Scientist: An aromatic ring stands out at this site: a tyrosine on an exposed strand of archaeal 30S ribosomal protein S17, our target. We start from an 87-residue minibinder.

The target sequence is MRGQILEGTVVSDKAERTVTVERSFYKFIRKYERYEKRKSKIKAHKPDCIEVRVGDTVKIAECRPLSKTKNFVVVEVKGEE

The starting binder is PHVSRRLRELMVSRMMDWIERNMGKGYLSERHVREILDITLEAMAEGRVDMHEVRSEFRRRVPSYSNVSFRAMSGLIDTIVEEYMNQ

How do they meet?

Colleague: The complexes are all predicted structures, and each effect on binding is computed from them rather than measured. That tyrosine is the target's Tyr26. Its backbone pairs with Val49 in a short binder strand, while Ile77, Asp78 and Val81 of the binder's fourth helix surround its side chain. The target's Tyr35 lies against binder Met44, Val81, Tyr84 and Met85. Each variant is compared with the incumbent, the best design so far.

Scientist: Take Val81Ile. The binder's valine rests on both target tyrosines, Tyr26 and Tyr35. What does an extra carbon do?

Colleague: Predicted binding is essentially unchanged, so the starting design remains the incumbent. Isoleucine touches the same rings. Binder Asp50 gains contact with target Phe25, while binder Val49 stops leaning on Tyr26. The space seems to accept a little more bulk without rewarding it.

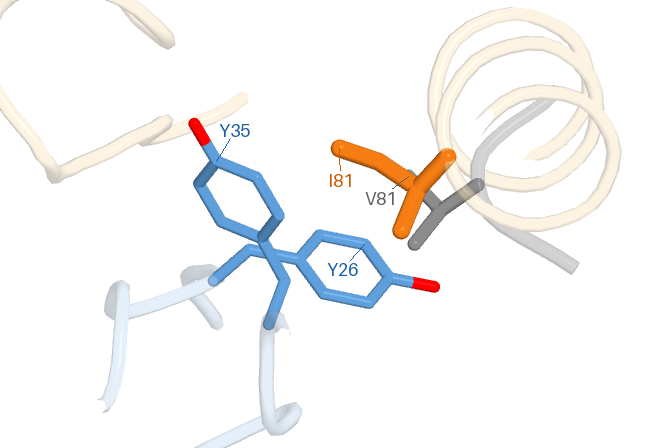
Val81Ile beside target Tyr26 and Tyr35, with the old side chain gray, the new one orange and target residues blue. Dashes in these pictures mark polar contacts in a single prediction; the description keeps to bonds found in a majority of the models.

Scientist: What about Pro1Gln? That proline, at the binder's N-terminus, only grazes target Tyr35.

Colleague: It scores level with the incumbent and is not kept. Glutamine finds no lasting partner, so this position probably contributes little.

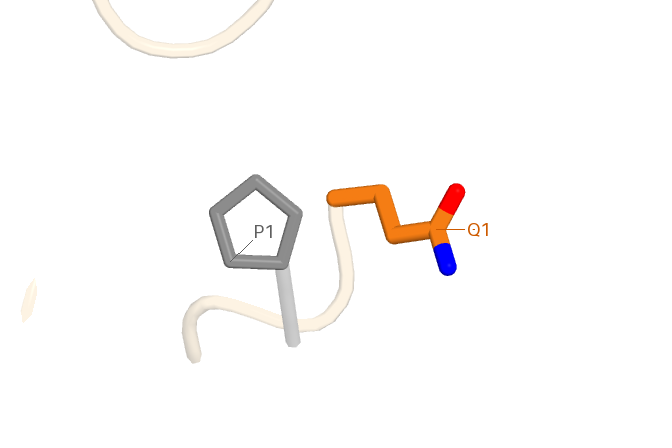
Pro1Gln, with the old binder overlaid on the new pose and no target residue near enough to draw.

Scientist: Val49Ile/His52Asn changes the strand valine that pairs with and rests on target Tyr26, plus a third-helix histidine lying over target Glu7 and Gly8.

Colleague: The pair underperforms in silico. Ile49 keeps the backbone pairing and extends to target Tyr35. Asn52 moves onto target Leu6 and hydrogen-bonds to the Glu7 backbone. Losing a flat ring over Gly8 may cost more than these contacts return, but either mutation could be responsible.

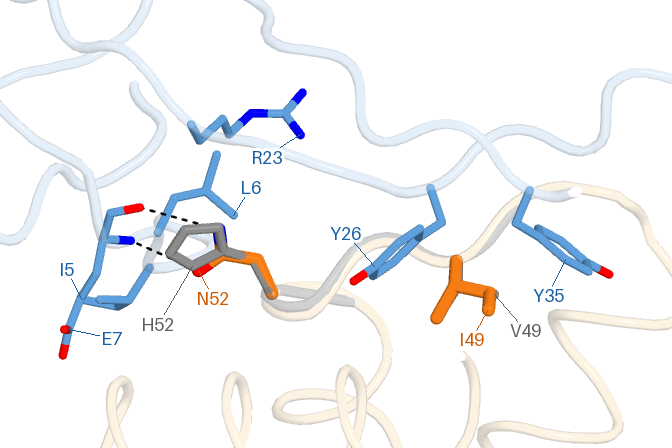
Val49Ile/His52Asn near target Leu6, Glu7, Tyr26 and Tyr35, with the old binder overlaid on the new pose.

Scientist: And Val81Trp, putting an indole where valine meets the target's two tyrosines?

Colleague: That scores far below the incumbent, and the calculation cannot place the binder reliably. With no trustworthy contacts to read, I can only infer that tryptophan is too large for the space between the helix and those rings.

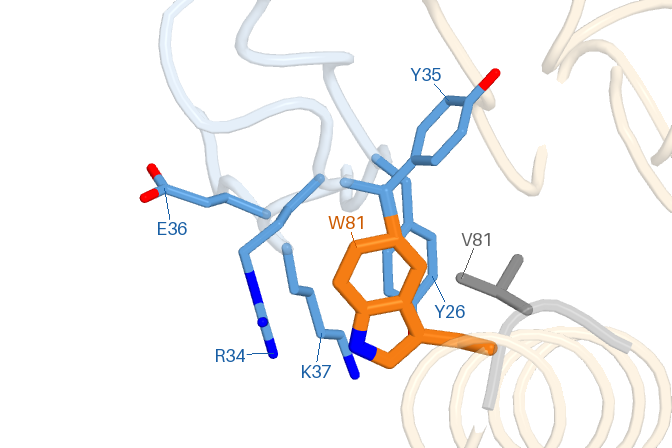
Val81Trp with target Tyr26, Tyr35 and Lys37.

Scientist: His52Arg/Val81Ile replaces the ring over target Glu7 and Gly8 with a positive charge, and lengthens the valine on the tyrosines.

Colleague: It is predicted to bind worse. The binder shifts, and Arg52 merely brushes target Glu33 instead of pairing with Glu7. Ile81 stays on both tyrosines, but binder Met85 loses target Arg34. Since Val81Ile alone is neutral, arginine is the likelier cause.

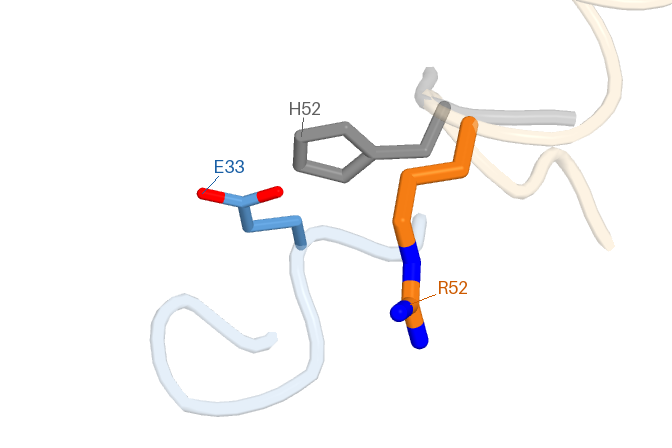
His52Arg near target Glu33, with the old binder overlaid on the new pose.

Scientist: Consider Phe70Leu, in the fourth helix. The binder's phenylalanine touches Glu81, the target's terminal residue, and hydrogen-bonds to it through the backbone.

Colleague: The calculation has no real preference, so Phe70 stays. Leucine lacks the hydrogen bond but contacts target Thr57 as well as Glu81. An aromatic ring appears unnecessary here.

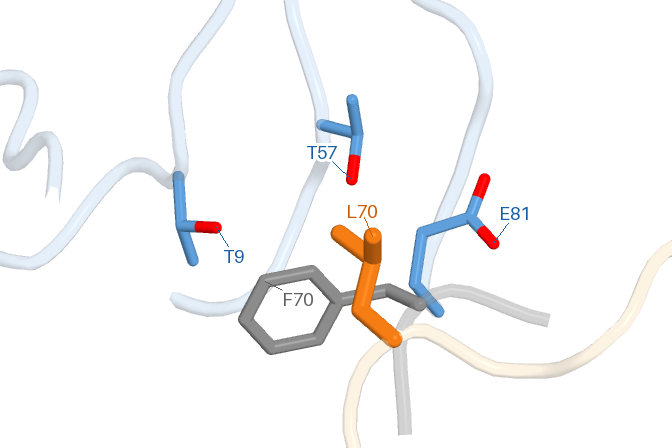
Phe70Leu beside target Thr9, Thr57 and Glu81.

Scientist: How does Gly47Tyr/Val81Tyr fare? The loop glycine makes a backbone hydrogen bond with target Phe28, and the valine sits on Tyr26 and Tyr35.

Colleague: Predicted binding is sharply reduced. Tyr47 keeps the backbone bond and Tyr81 still meets both rings, but binder Val49 loses its packing on Tyr26, and binder Met85 lets go of target Arg34. Crowding at position 81 would fit the tryptophan result, though Tyr47 may share the blame.

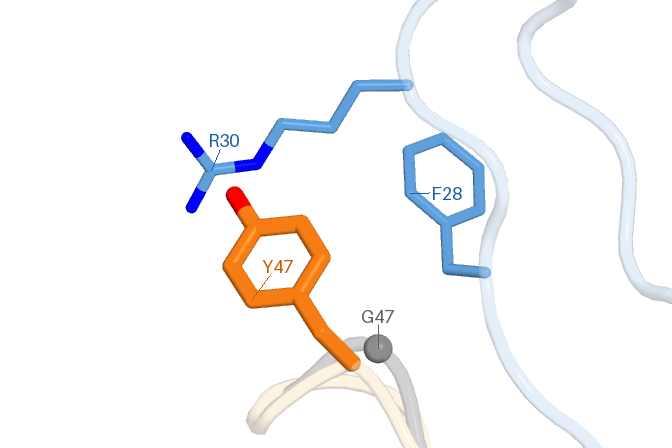
Gly47Tyr beside target Phe28 and Arg30.

Scientist: Met51Phe alters the start of the binder's third helix, where methionine hardly reaches target Ser24.

Colleague: This variant outperforms the starting design in silico and becomes the incumbent. Phe51 lies against target Ser24, Phe25, Tyr26 and Lys37, and its backbone hydrogen-bonds to that of Ser24. A rigid ring probably fills space that the flexible methionine leaves open, helping extend the pairing between the chains. As the only mutation, it earns the credit.

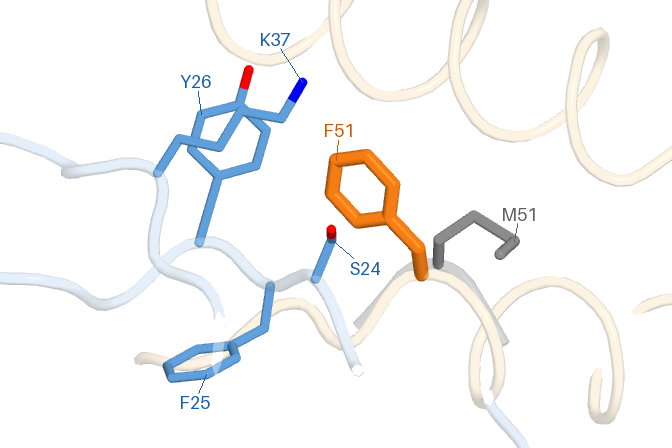
Met51Phe among target Ser24, Phe25, Tyr26 and Lys37.

Scientist: On that background, what about His52Asn/Met85Gln? The histidine covers target Glu7 and Gly8, and the fourth-helix methionine lies on target Arg34 and Tyr35.

Colleague: It is disfavored by the calculation. Asn52 again turns to Leu6 and the Glu7 backbone, while Gln85 keeps methionine's partners and adds a hydrogen bond to the Tyr35 backbone. However, binder Phe51 loses its bond to Ser24, and salt bridges from binder Glu53 to target Arg23 and binder Arg55 to target Glu81 disappear. Those losses cluster around position 52, which suggests, without proving, that asparagine unsettles the third helix.

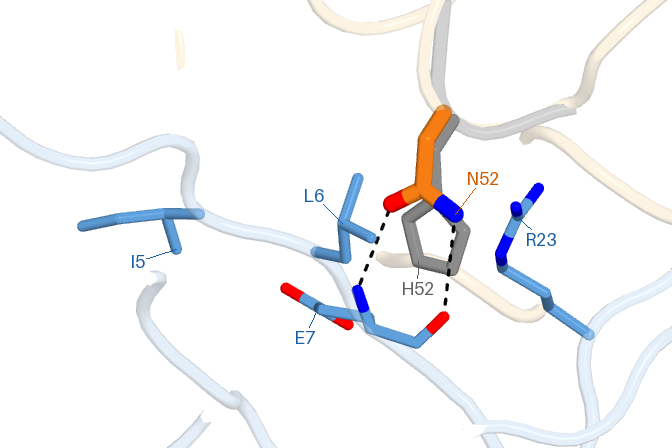
His52Asn near target Leu6, Glu7 and Arg23, with the old binder overlaid on the new pose.

Scientist: Val49Leu changes only the strand residue that pairs with target Tyr26 and leans on it.

Colleague: It scores below the incumbent. Leucine keeps both interactions, so the contacts do not explain the drop. Valine's branching next to the backbone generally suits strands, and its compact shape may also fit better.

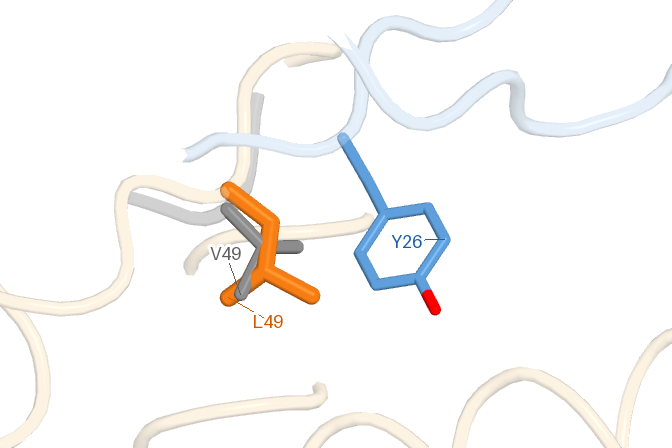
Val49Leu beside target Tyr26.

Scientist: Asp50Trp/His52Trp replaces the binder strand's aspartate, salt-bridged to target Arg23, and the histidine over Glu7 and Gly8. What happens?

Colleague: Predicted binding is improved, making this the incumbent, with Phe51 retained. Trp50 spreads across target Arg23, Phe25 and Ser40. Trp52 still covers Glu7 and Gly8 and also reaches target Arg23 and Thr57. Indoles can stack against arginine, and glycine leaves room for a ring to lie close to the backbone. That broader coverage plausibly outweighs the lost salt bridge, and another lost between binder Arg59 and Glu7. Neither tryptophan can be credited separately.

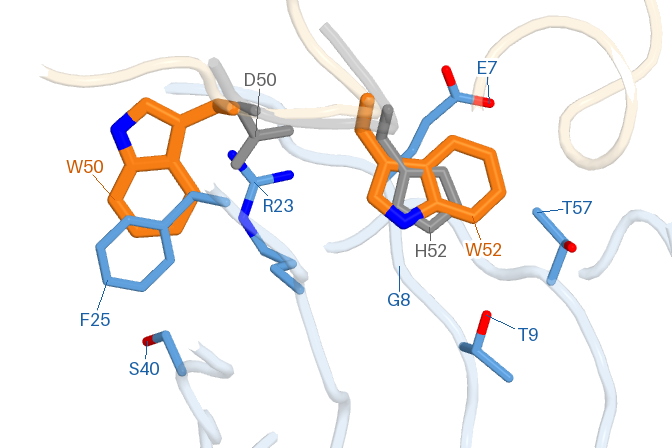
Asp50Trp/His52Trp with target Glu7, Gly8, Arg23, Phe25, Ser40 and Thr57.

Scientist: Trp50Glu/Val81Leu puts an acid in place of the indole on target Arg23, Phe25 and Ser40, and changes the valine on the tyrosines.

Colleague: The calculation disfavors it. Glu50 forms a salt bridge with Arg23 and touches Phe25, but misses Ser40. Leu81 retains both tyrosines. Charge pairing may be a poor substitute for a broad ring on this exposed surface, although leucine could also contribute.

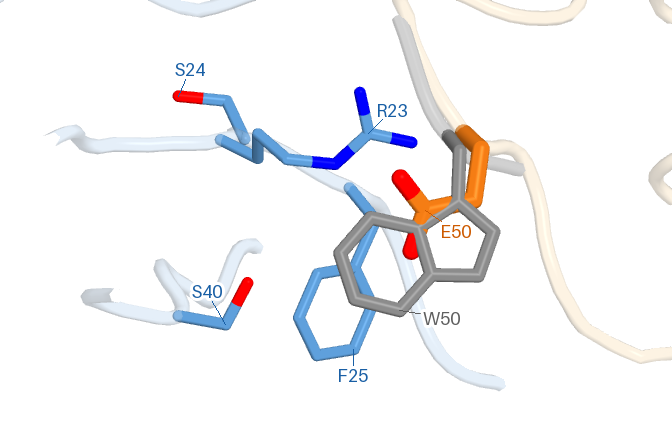
Trp50Glu with target Arg23, Phe25 and Ser40.

Scientist: In the binder's third helix, Arg59 sits near target Lys78, another positive charge. What does Arg59His do?

Colleague: It leaves predicted binding about where it is, and the incumbent stands. Histidine makes no consistent target contact. The apparent repulsion probably costs little, since long surface side chains can move apart in water.

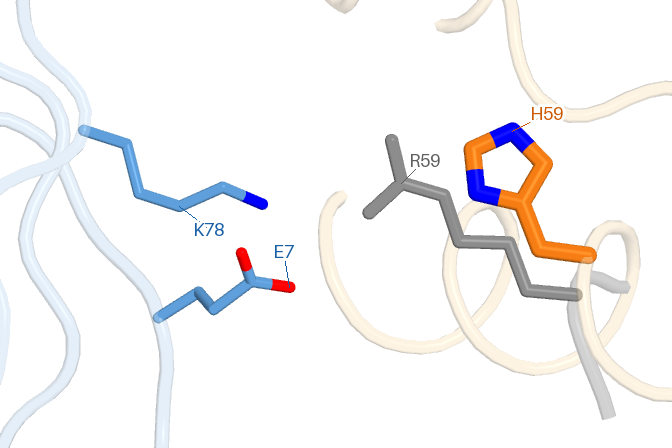
Arg59His near target Glu7 and Lys78.

Scientist: Then Trp50Leu/Met85Trp? The indole covers target Arg23, Phe25 and Ser40, and the methionine lies on Arg34 and Tyr35, with a backbone bond to Arg34.

Colleague: This combination is predicted to bind worse. Leu50 retains only Phe25, Trp85 scarcely meets either of methionine's partners, and binder Val81 comes off Tyr35. Both patches lose contact, so I cannot assign the drop to one mutation. A larger side chain does not guarantee more interface.

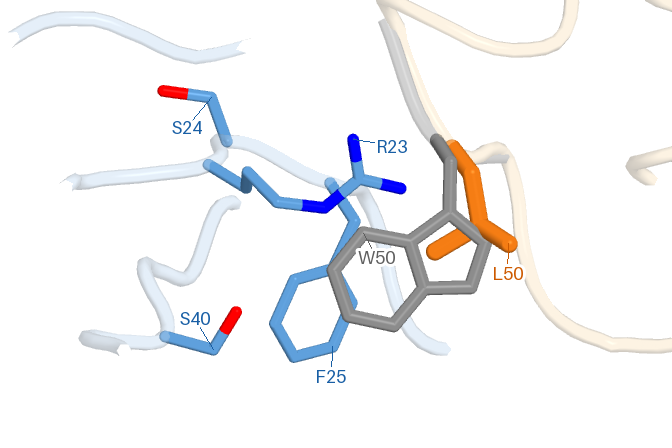
Trp50Leu with target Arg23, Phe25 and Ser40.

Scientist: Phe70Gly removes a binder side chain that, in this incumbent, only skims target Glu81.

Colleague: The variant underperforms in silico. Glycine is just as marginal against Glu81, but binder Trp52 loses target Arg23. Given that leucine is tolerated earlier, position 70 may need some hydrophobic bulk to support the binder's own structure. Glycine also tends to destabilize helices.

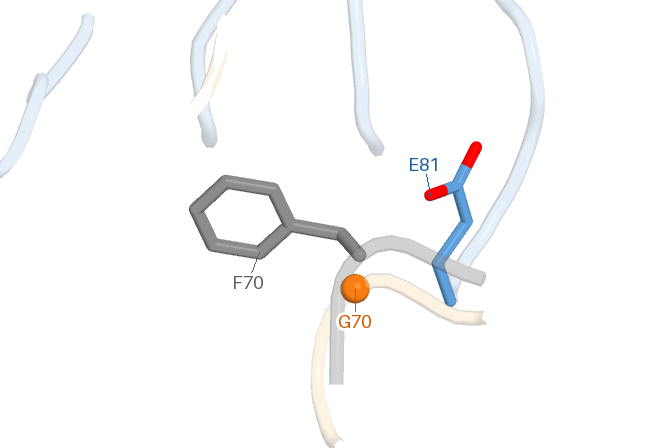
Phe70Gly near target Glu81.

Scientist: Trp50Phe/Val81Ile puts a smaller aromatic where the indole meets target Arg23, Phe25 and Ser40, and isoleucine where valine meets the tyrosines.

Colleague: It scores below the incumbent. Phe50 holds Arg23 and Phe25 but falls short of Ser40. Ile81 keeps both tyrosines, binder Val49 stops resting on Tyr26, and binder Arg59 regains its salt bridge to target Glu7. Val81Ile is neutral on the starting design, so the smaller ring is the likelier cause.

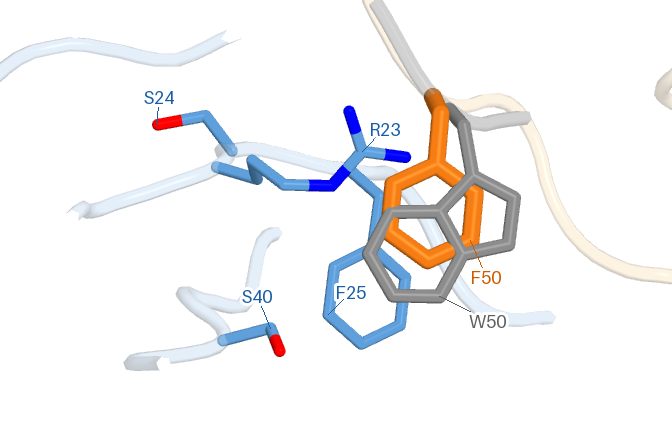
Trp50Phe with target Arg23, Phe25 and Ser40.

Scientist: What about Arg59Met/Asp78Tyr? The arginine is near target Lys78, while the fourth-helix aspartate hydrogen-bonds to target Tyr26 and forms a salt bridge with target Lys37.

Colleague: It is strongly disfavored by the calculation. Met59 has no stable partner, and Tyr78 makes only glancing contact with Tyr26, losing both polar interactions. Because histidine at 59 also leaves the target without penalty, the missing aspartate probably explains most of this. A short carboxylate can serve both a hydroxyl and a lysine.

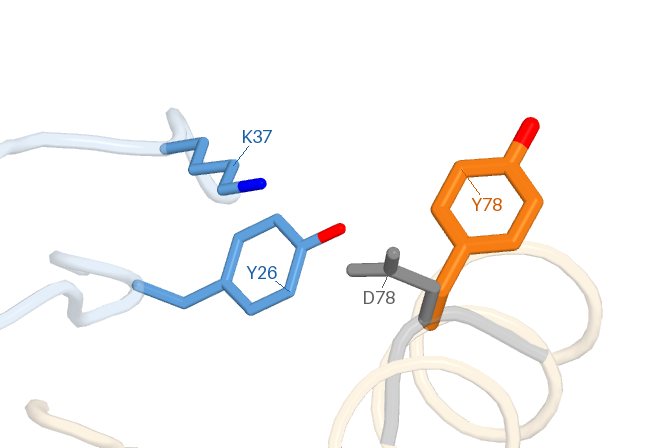
Asp78Tyr with target Tyr26 and Lys37.

Scientist: And Gly47Ser, at the binder loop residue whose backbone bonds to target Phe28?

Colleague: Predicted binding is effectively unchanged, so glycine stays. Serine preserves the bond, which needs only main-chain atoms, and binder Phe70 settles against target Glu81. A small side chain seems acceptable here.

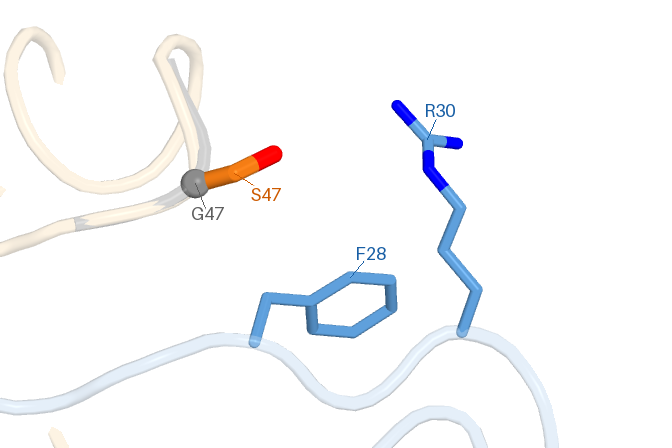
Gly47Ser beside target Phe28 and Arg30.

Scientist: Which design comes out best overall?

Colleague: The one carrying Asp50Trp/Met51Phe/His52Trp. It scores far above the starting design, and its interface is predicted with confidence.

Its sequence is PHVSRRLRELMVSRMMDWIERNMGKGYLSERHVREILDITLEAMAEGRVWFWEVRSEFRRRVPSYSNVSFRAMSGLIDTIVEEYMNQ

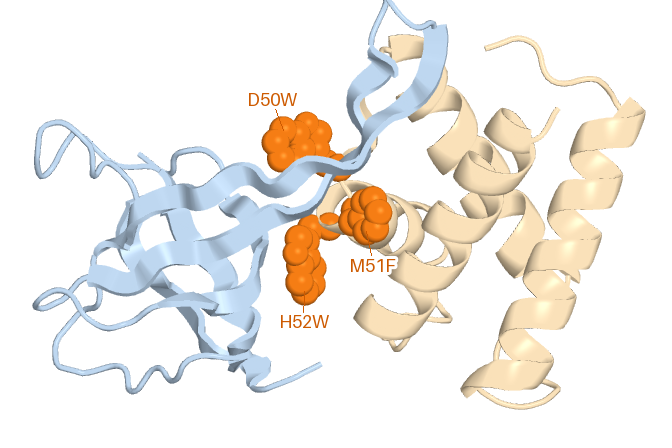
The whole final complex, with the target pale blue, the binder pale orange and side chains that differ from the start as orange spheres.

Scientist: So what does this target want from a binder?

Colleague: The predictions favor backbone pairing along its exposed strand, with binder positions 47, 49 and 51 meeting target Phe28, Tyr26 and Ser24. Around that pairing they favor a run of aromatics: phenylalanine at 51 beside Tyr26, and tryptophans at 50 and 52, covering the Phe25 and Gly8 patches and sharing target Arg23.

Elsewhere, they favor compact residues: valine at 49, valine or isoleucine at 81, and aspartate at 78 for target Tyr26 and Lys37. Binder Met44, Tyr84 and Met85 cover target Tyr35, though only 85 is varied. Position 70 appears to need a hydrophobic side chain, while 1 and 59 tolerate the single changes tried.

The calculations argue against large aromatics at 81, leucine at 49 and glycine at 70. With less certainty, because those mutations come in pairs, they also argue against giving up the carboxylate at 78, shrinking the ring at 50, or putting asparagine or arginine at 52.